Engineer: The target is a hybrid sensor histidine kinase/response regulator from Bacteroidales, possibly just one domain of it: MKYGLSIALALLWFAFSTSYAQTHLTDWKNLNSKSTITCITHNTDYLYASTMGGGIVQINKRTGEQHCIDHAQDGLPDNYVLSVTLHNNELWTTNRFYGISQRANNRWFSHTSANTGFRTNQWFHSIAFDGNTTWVGGLLALYEMRDGKVVNTYDVNPLSNHCIVTAIAFDQTNNYGSRSMTTDENTPFAR

The starting binder is a 64-residue minibinder: MFERFYRLPSFTQRNLEAFLNEIVERGATAREAREGFARLIERYPQHARGLRRVFRFIAPSLPP

What does the site look like?

Analyst: It is mostly loops, with hydrophobic residues such as W123, L139, L140 and L159 among polar ones such as N121, Q122 and D155. The binder meets it mainly through helix 1, including Q13, E17 and V24, and helix 3, including R53, F57 and S61. All the structures here are computed, and every statement about binding rests on a prediction, not a measurement.

Engineer: What happens with S61Q, in the binder's helix 3?

Analyst: Predicted affinity rises. Serine lies against target R96 and makes a backbone hydrogen bond with it. Glutamine keeps both and also reaches target M52 and W123, so its extra length probably fills space that serine leaves empty. This variant becomes the working design.

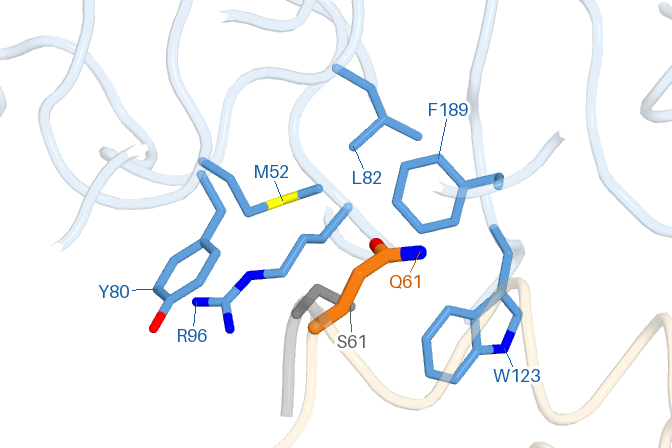
S61Q near target M52, R96 and W123, with the old side chain gray, the new one orange and target residues blue. The close-ups each come from a single predicted structure, whose polar contacts are dashed; the text counts only contacts that most of the models share.

Engineer: And Q13N+Y44F+F57M+Q61S?

Analyst: The predicted effect is negative. Binder F57 rests on target L82, H125 and L139, whereas methionine only grazes L139. Serine at 61 gives up M52, though it hydrogen-bonds to W123. N13 keeps glutamine's contacts, and loop position 44 stays off the target. Thinner packing along helix 3 is the likely cost, and the working design stands.

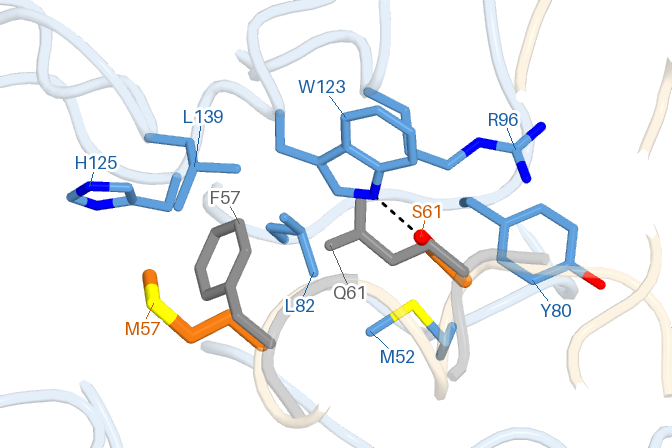
F57M and Q61S with target M52, L82, R96, W123, H125 and L139.

Engineer: What about Q13R alone, in helix 1?

Analyst: It is expected to enhance affinity. Glutamine hydrogen-bonds to the backbone of target V156 and touches N157. Arginine retains those contacts, packs against L140 and D155, bonds to the L140 backbone and forms a salt bridge with D155. These additions apparently outweigh the nearby positive charge of target R119. Q13R joins S61Q in the working design.

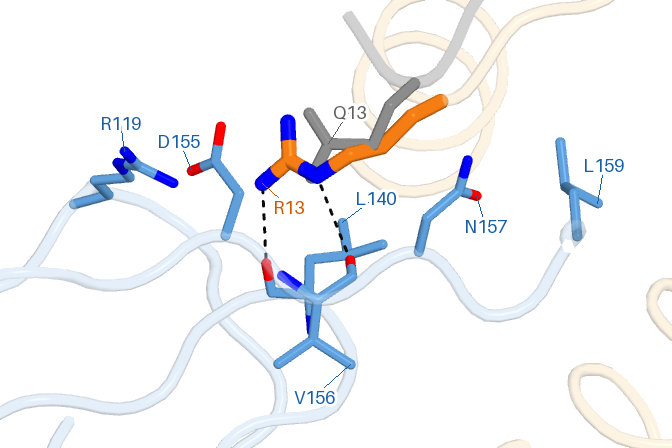
Q13R with target R119, L140, D155, V156 and N157.

Engineer: How does T12F+V24W+R53N+I58Y fare?

Analyst: Predicted affinity falls sharply, and no reliable pose emerges. In the working design, binder V24 fits against target F97, N121 and W123, and I58 also leans on W123. Large aromatics might crowd that surface, but without a trustworthy structure this is only a guess. The variant is dropped.

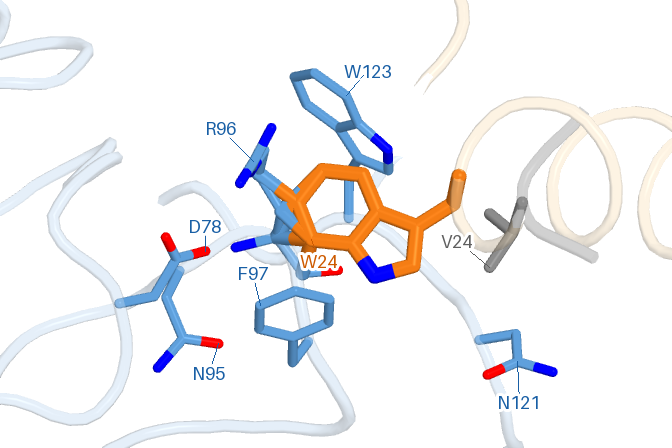
V24W with target F97, N121 and W123.

Engineer: What does F5Y+N21S+I23M+I58V do?

Analyst: Predicted affinity is higher. Serine at 21 preserves the hydrogen bond to target N121, and valine at 58 still touches W123. Positions 5 and 23 have no stable contact before or after. Elsewhere, binder L20 gains W123 and Q61 gains L82, while V54 loses L139. Smaller side chains may let the helices settle differently, but no single mutation can take the credit. All four enter the working design.

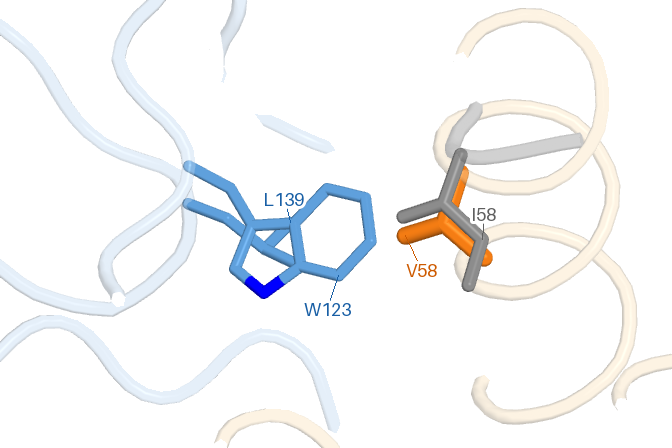
I58V with target W123 and L139.

Engineer: And T12L+R13N+S21Q+R53W?

Analyst: The predicted effect is strongly negative. Asparagine at 13 loses target L140 and D155, and glutamine at 21 touches N121 without the hydrogen bond. Tryptophan at 53 packs against I164 and F189 but gives up arginine's bond to the H162 backbone. Position 12 only brushes L159 either way. Losses on both helices plausibly add up, and nothing is kept.

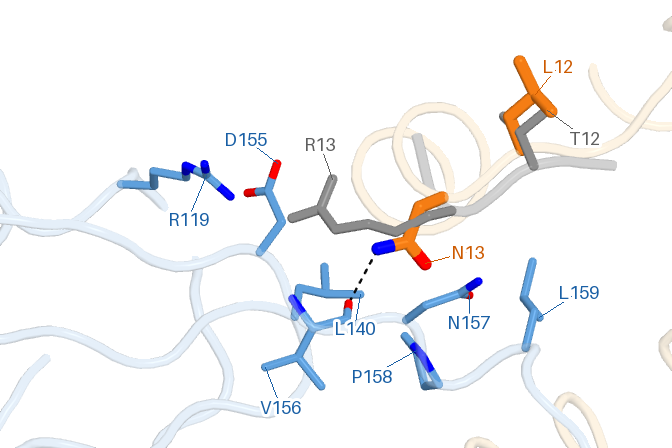
R13N and T12L with target L140, D155, V156, N157 and L159.

Engineer: What about R13Q+R49H+R53I+F57E?

Analyst: Predicted affinity is far lower, so the working design stays. Q13 keeps the backbone hydrogen bonds but loses the packing on target L140 and D155, along with the salt bridge. H49 and I53 touch H162, though isoleucine cannot replace arginine's hydrogen bond there. E57 bonds to H125, yet it leaves L82 and puts a charge beside hydrophobic L139 and I164, which is probably costly.

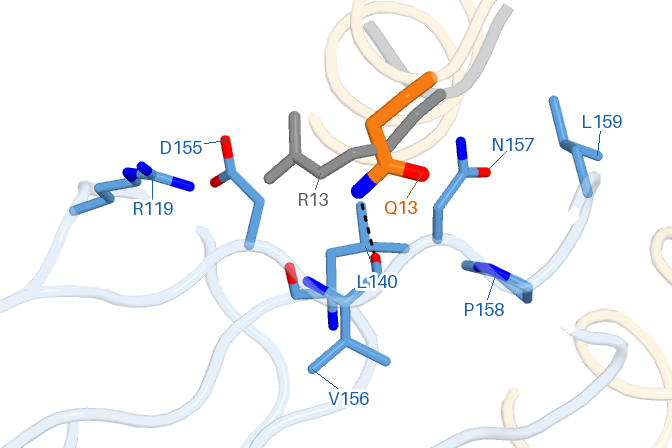
R13Q with target R119, L140, D155, V156 and N157.

Engineer: How about S21N+F57M+V58I+Q61S?

Analyst: That is expected to reduce affinity greatly. Positions 21 and 58 keep their partners, target N121 and W123. Methionine at 57, however, holds only H125, losing L82, L139 and T166, and serine at 61 loses M52 and L82. F57M and Q61S have now appeared together in two unfavorable variants, which casts suspicion on the pair without separating them. The variant is set aside.

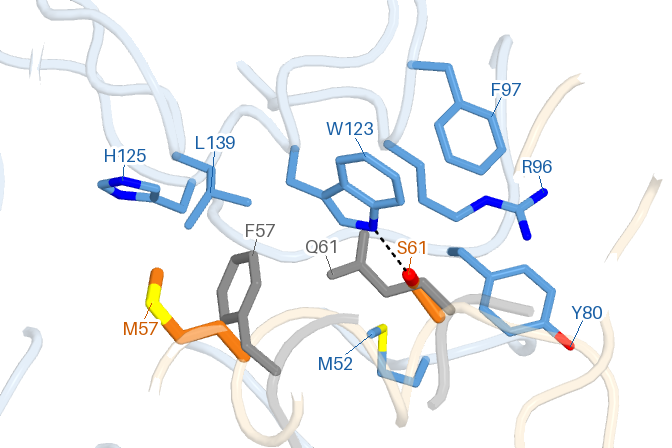
Q61S and F57M with target M52, R96, W123, H125 and L139.

Engineer: What does E17I do in helix 1?

Analyst: Predicted affinity falls steeply. Glutamate hydrogen-bonds to target Q122 while lying against L140, and isoleucine can only do the latter. Binder R13 and L16 also stop packing on L140, and E25 loses its bond to N121. The polar link seems to hold this whole stretch of helix in place, so E17 stays.

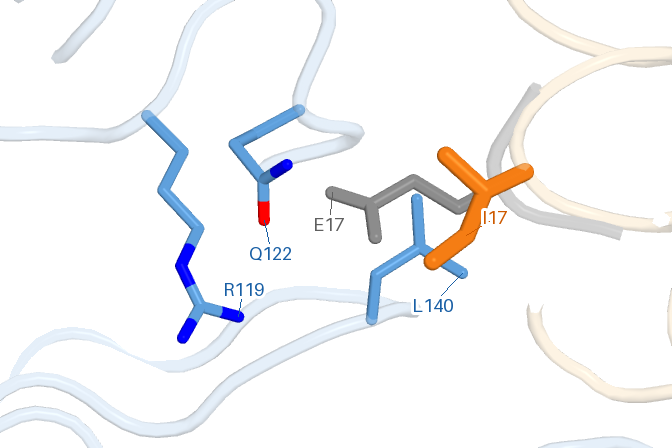
E17I with target R119, Q122 and L140.

Engineer: And E17S+S21A+R49K+L62F?

Analyst: The predicted effect is negative by a wide margin. The shorter S17 bonds to the backbone of target N121 instead of to Q122. A21 touches F97 and N121 but has no hydroxyl for serine's hydrogen bond. F62 stays on W123, and position 49 remains out of contact. Losing Q122 fits the E17I result, although the other mutations may contribute. None is adopted.

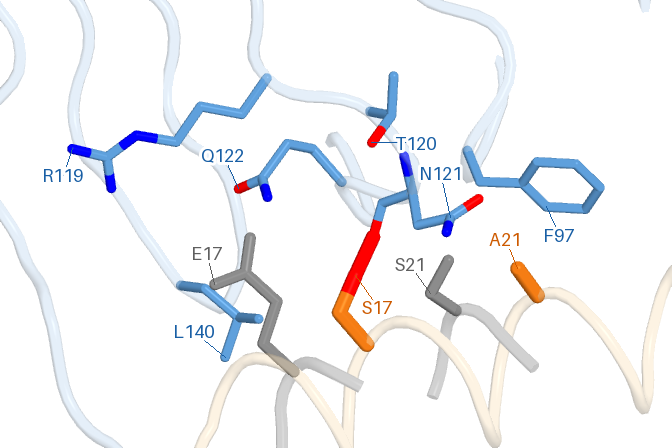
E17S and S21A with target F97, N121, Q122 and L140.

Engineer: What happens with R56Y, in helix 3?

Analyst: Predicted affinity is essentially unchanged. Neither side chain makes a lasting contact with the target, which probably explains the tolerance. Binder R53 picks up a hydrogen bond to the backbone of target P158, with no evident benefit. The working design keeps R56.

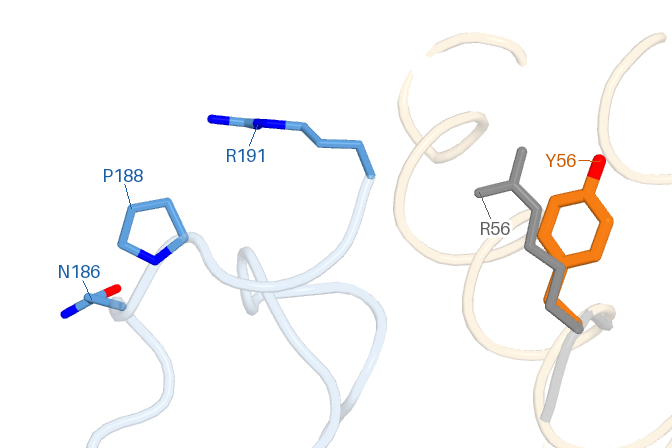
R56Y with target N186, P188 and R191.

Engineer: And R13L?

Analyst: The predicted effect is about neutral. Leucine gives up the salt bridge and backbone hydrogen bonds, but packs against target L140, D155, V156 and N157 and brings no positive charge near R119. Binder L20 also gains L140. So the salt bridge looks dispensable, and covering L140 and D155 may be what arginine and leucine both do better than glutamine. R13 is retained.

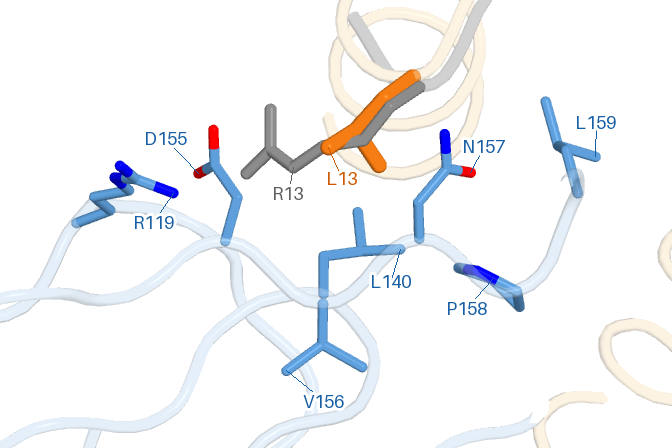
R13L with target R119, L140, D155, V156 and N157.

Engineer: What about L62Y, in the loop after helix 3?

Analyst: Predicted affinity drops a long way. Both side chains touch target W123, so the local contacts don't explain it. Further off, binder R13 loses its L140 packing and V156 hydrogen bond, and R53 loses C163, hinting that the larger ring shifts the binder. Leucine stays.

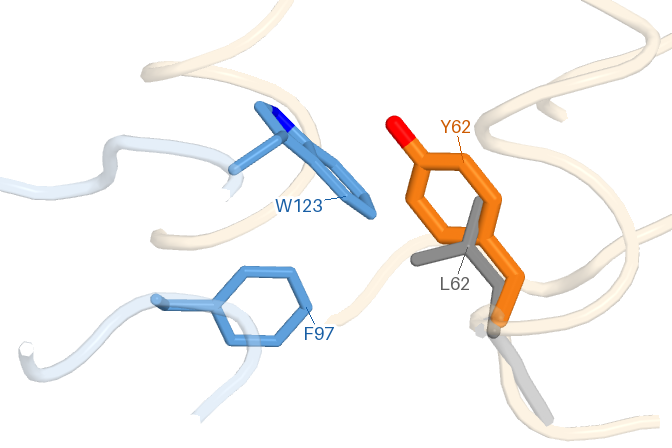
L62Y with target F97 and W123.

Engineer: How does L20M fare in helix 1?

Analyst: It is expected to reduce affinity. Methionine keeps leucine's contact with target W123 and adds L139, so lost contacts are not the explanation. A more flexible side chain may simply cost more to hold in place. The working design keeps L20.

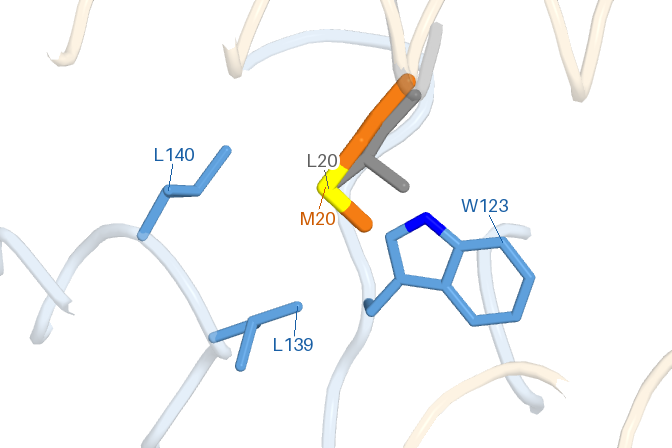
L20M with target W123, L139 and L140.

Engineer: And R53K, in helix 3?

Analyst: Predicted affinity is lower. Lysine preserves the positive charge, the hydrogen bond to the backbone of target H162 and the contact with I164, but it loses C163. Arginine's broad, flat tip may fit this loop better, so charge alone seems insufficient. R53 remains.

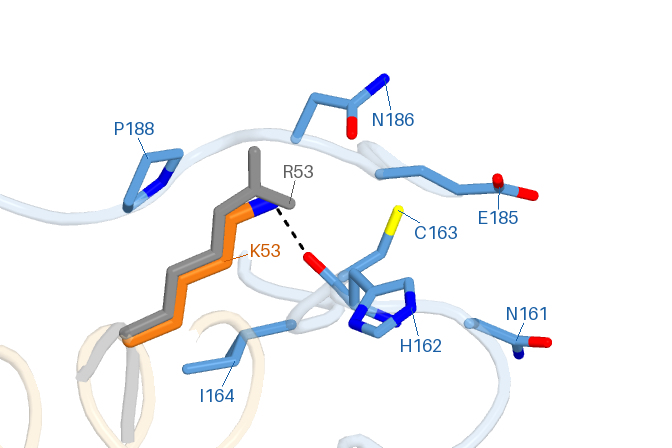
R53K with target H162, C163 and I164.

Engineer: What does R53H+V54P+F57I+L62A do?

Analyst: The predicted effect is severely negative, with no dependable binding pose. The mutations replace residues that touch target H162, P158, H125 and W123, among others. Proline lacks the backbone NH that a helix needs and could distort helix 3, but the cause can't be isolated. The working design is unchanged.

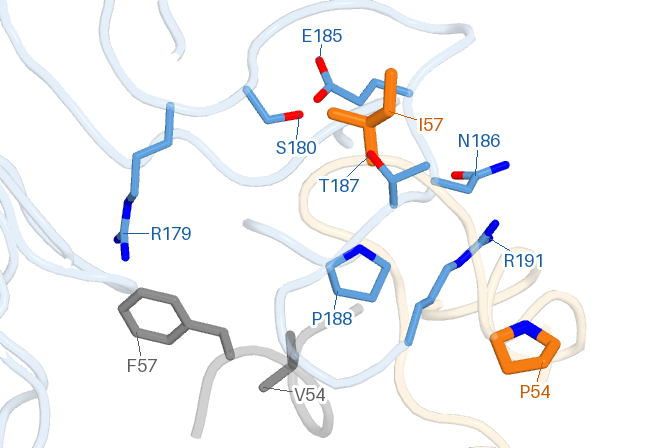
F57I and V54P, with the variant laid onto the working design's pose and target E185, N186, T187 and P188 drawn.

Engineer: And R13E+L16F+E17Y+F57Y?

Analyst: Predicted affinity is much lower. E13 hydrogen-bonds to target N157 but loses L140 and D155, whose negative charge may repel it. F16 keeps P158 and L159 but leaves L140, and Y17 loses Q122. Y57 trades L82 for I164 while keeping its other partners. The helix 1 losses are the likelier cause, though that is not tested separately. This variant is not kept.

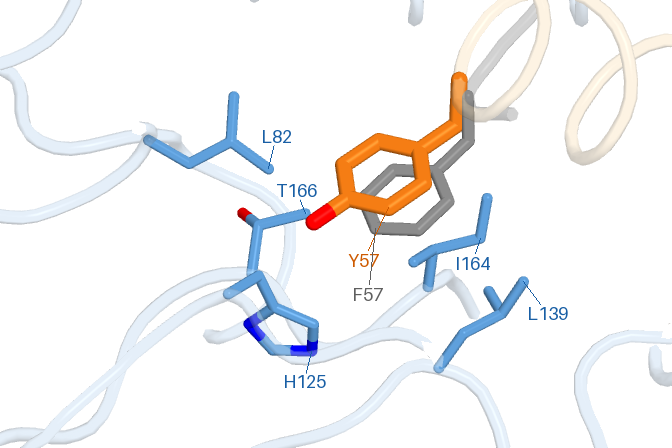
F57Y with target L82, H125, L139, I164 and T166, the old binder laid onto the new pose.

Engineer: Which design comes out best overall?

Analyst: The one carrying F5Y+Q13R+N21S+I23M+I58V+S61Q. Its modelled interface is confident, and its predicted affinity is far higher than the starting design's.

Its sequence is: MFERYYRLPSFTRRNLEAFLSEMVERGATAREAREGFARLIERYPQHARGLRRVFRFVAPQLPP

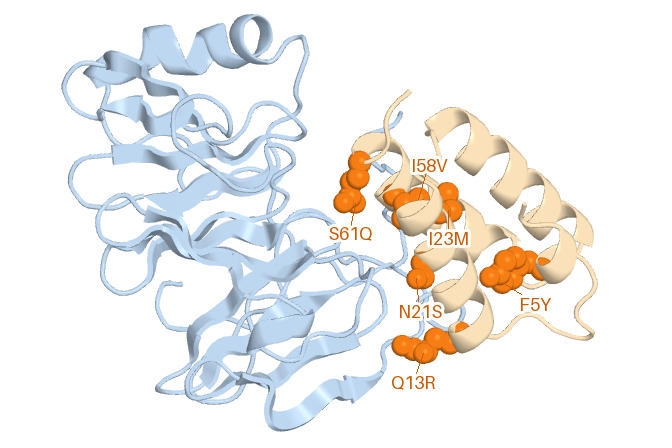
The final complex, with the target pale blue, the binder pale orange and side chains that differ from the start as orange spheres.

Engineer: So what does this target want from a binder?

Analyst: On helix 1, the predictions favor a residue at 13 that covers target L140 and D155, with arginine and leucine about equal. They favor glutamate at 17 for the hydrogen bond to Q122, and leucine over methionine at 20. Serine at 21, bonding to N121, belongs to the best combination but is never tested alone.

On helix 3, they favor arginine over lysine at 53, against H162, C163 and I164, and glutamine over serine at 61, reaching M52, R96 and W123. Phenylalanine at 57 spans L82, H125, L139 and T166. Every variant replacing it fares worse, though each carries other mutations too.

Binder L20, V24, V58 and L62 surround target W123 with modest aliphatic side chains, while F11, L16, H47 and L51 cover L159. The predictions argue against tyrosine at 62 and against losing the link from 17 to Q122. More tentatively, they disfavor other bulky aromatics around W123, a negative charge at 13 or 57, and proline within helix 3.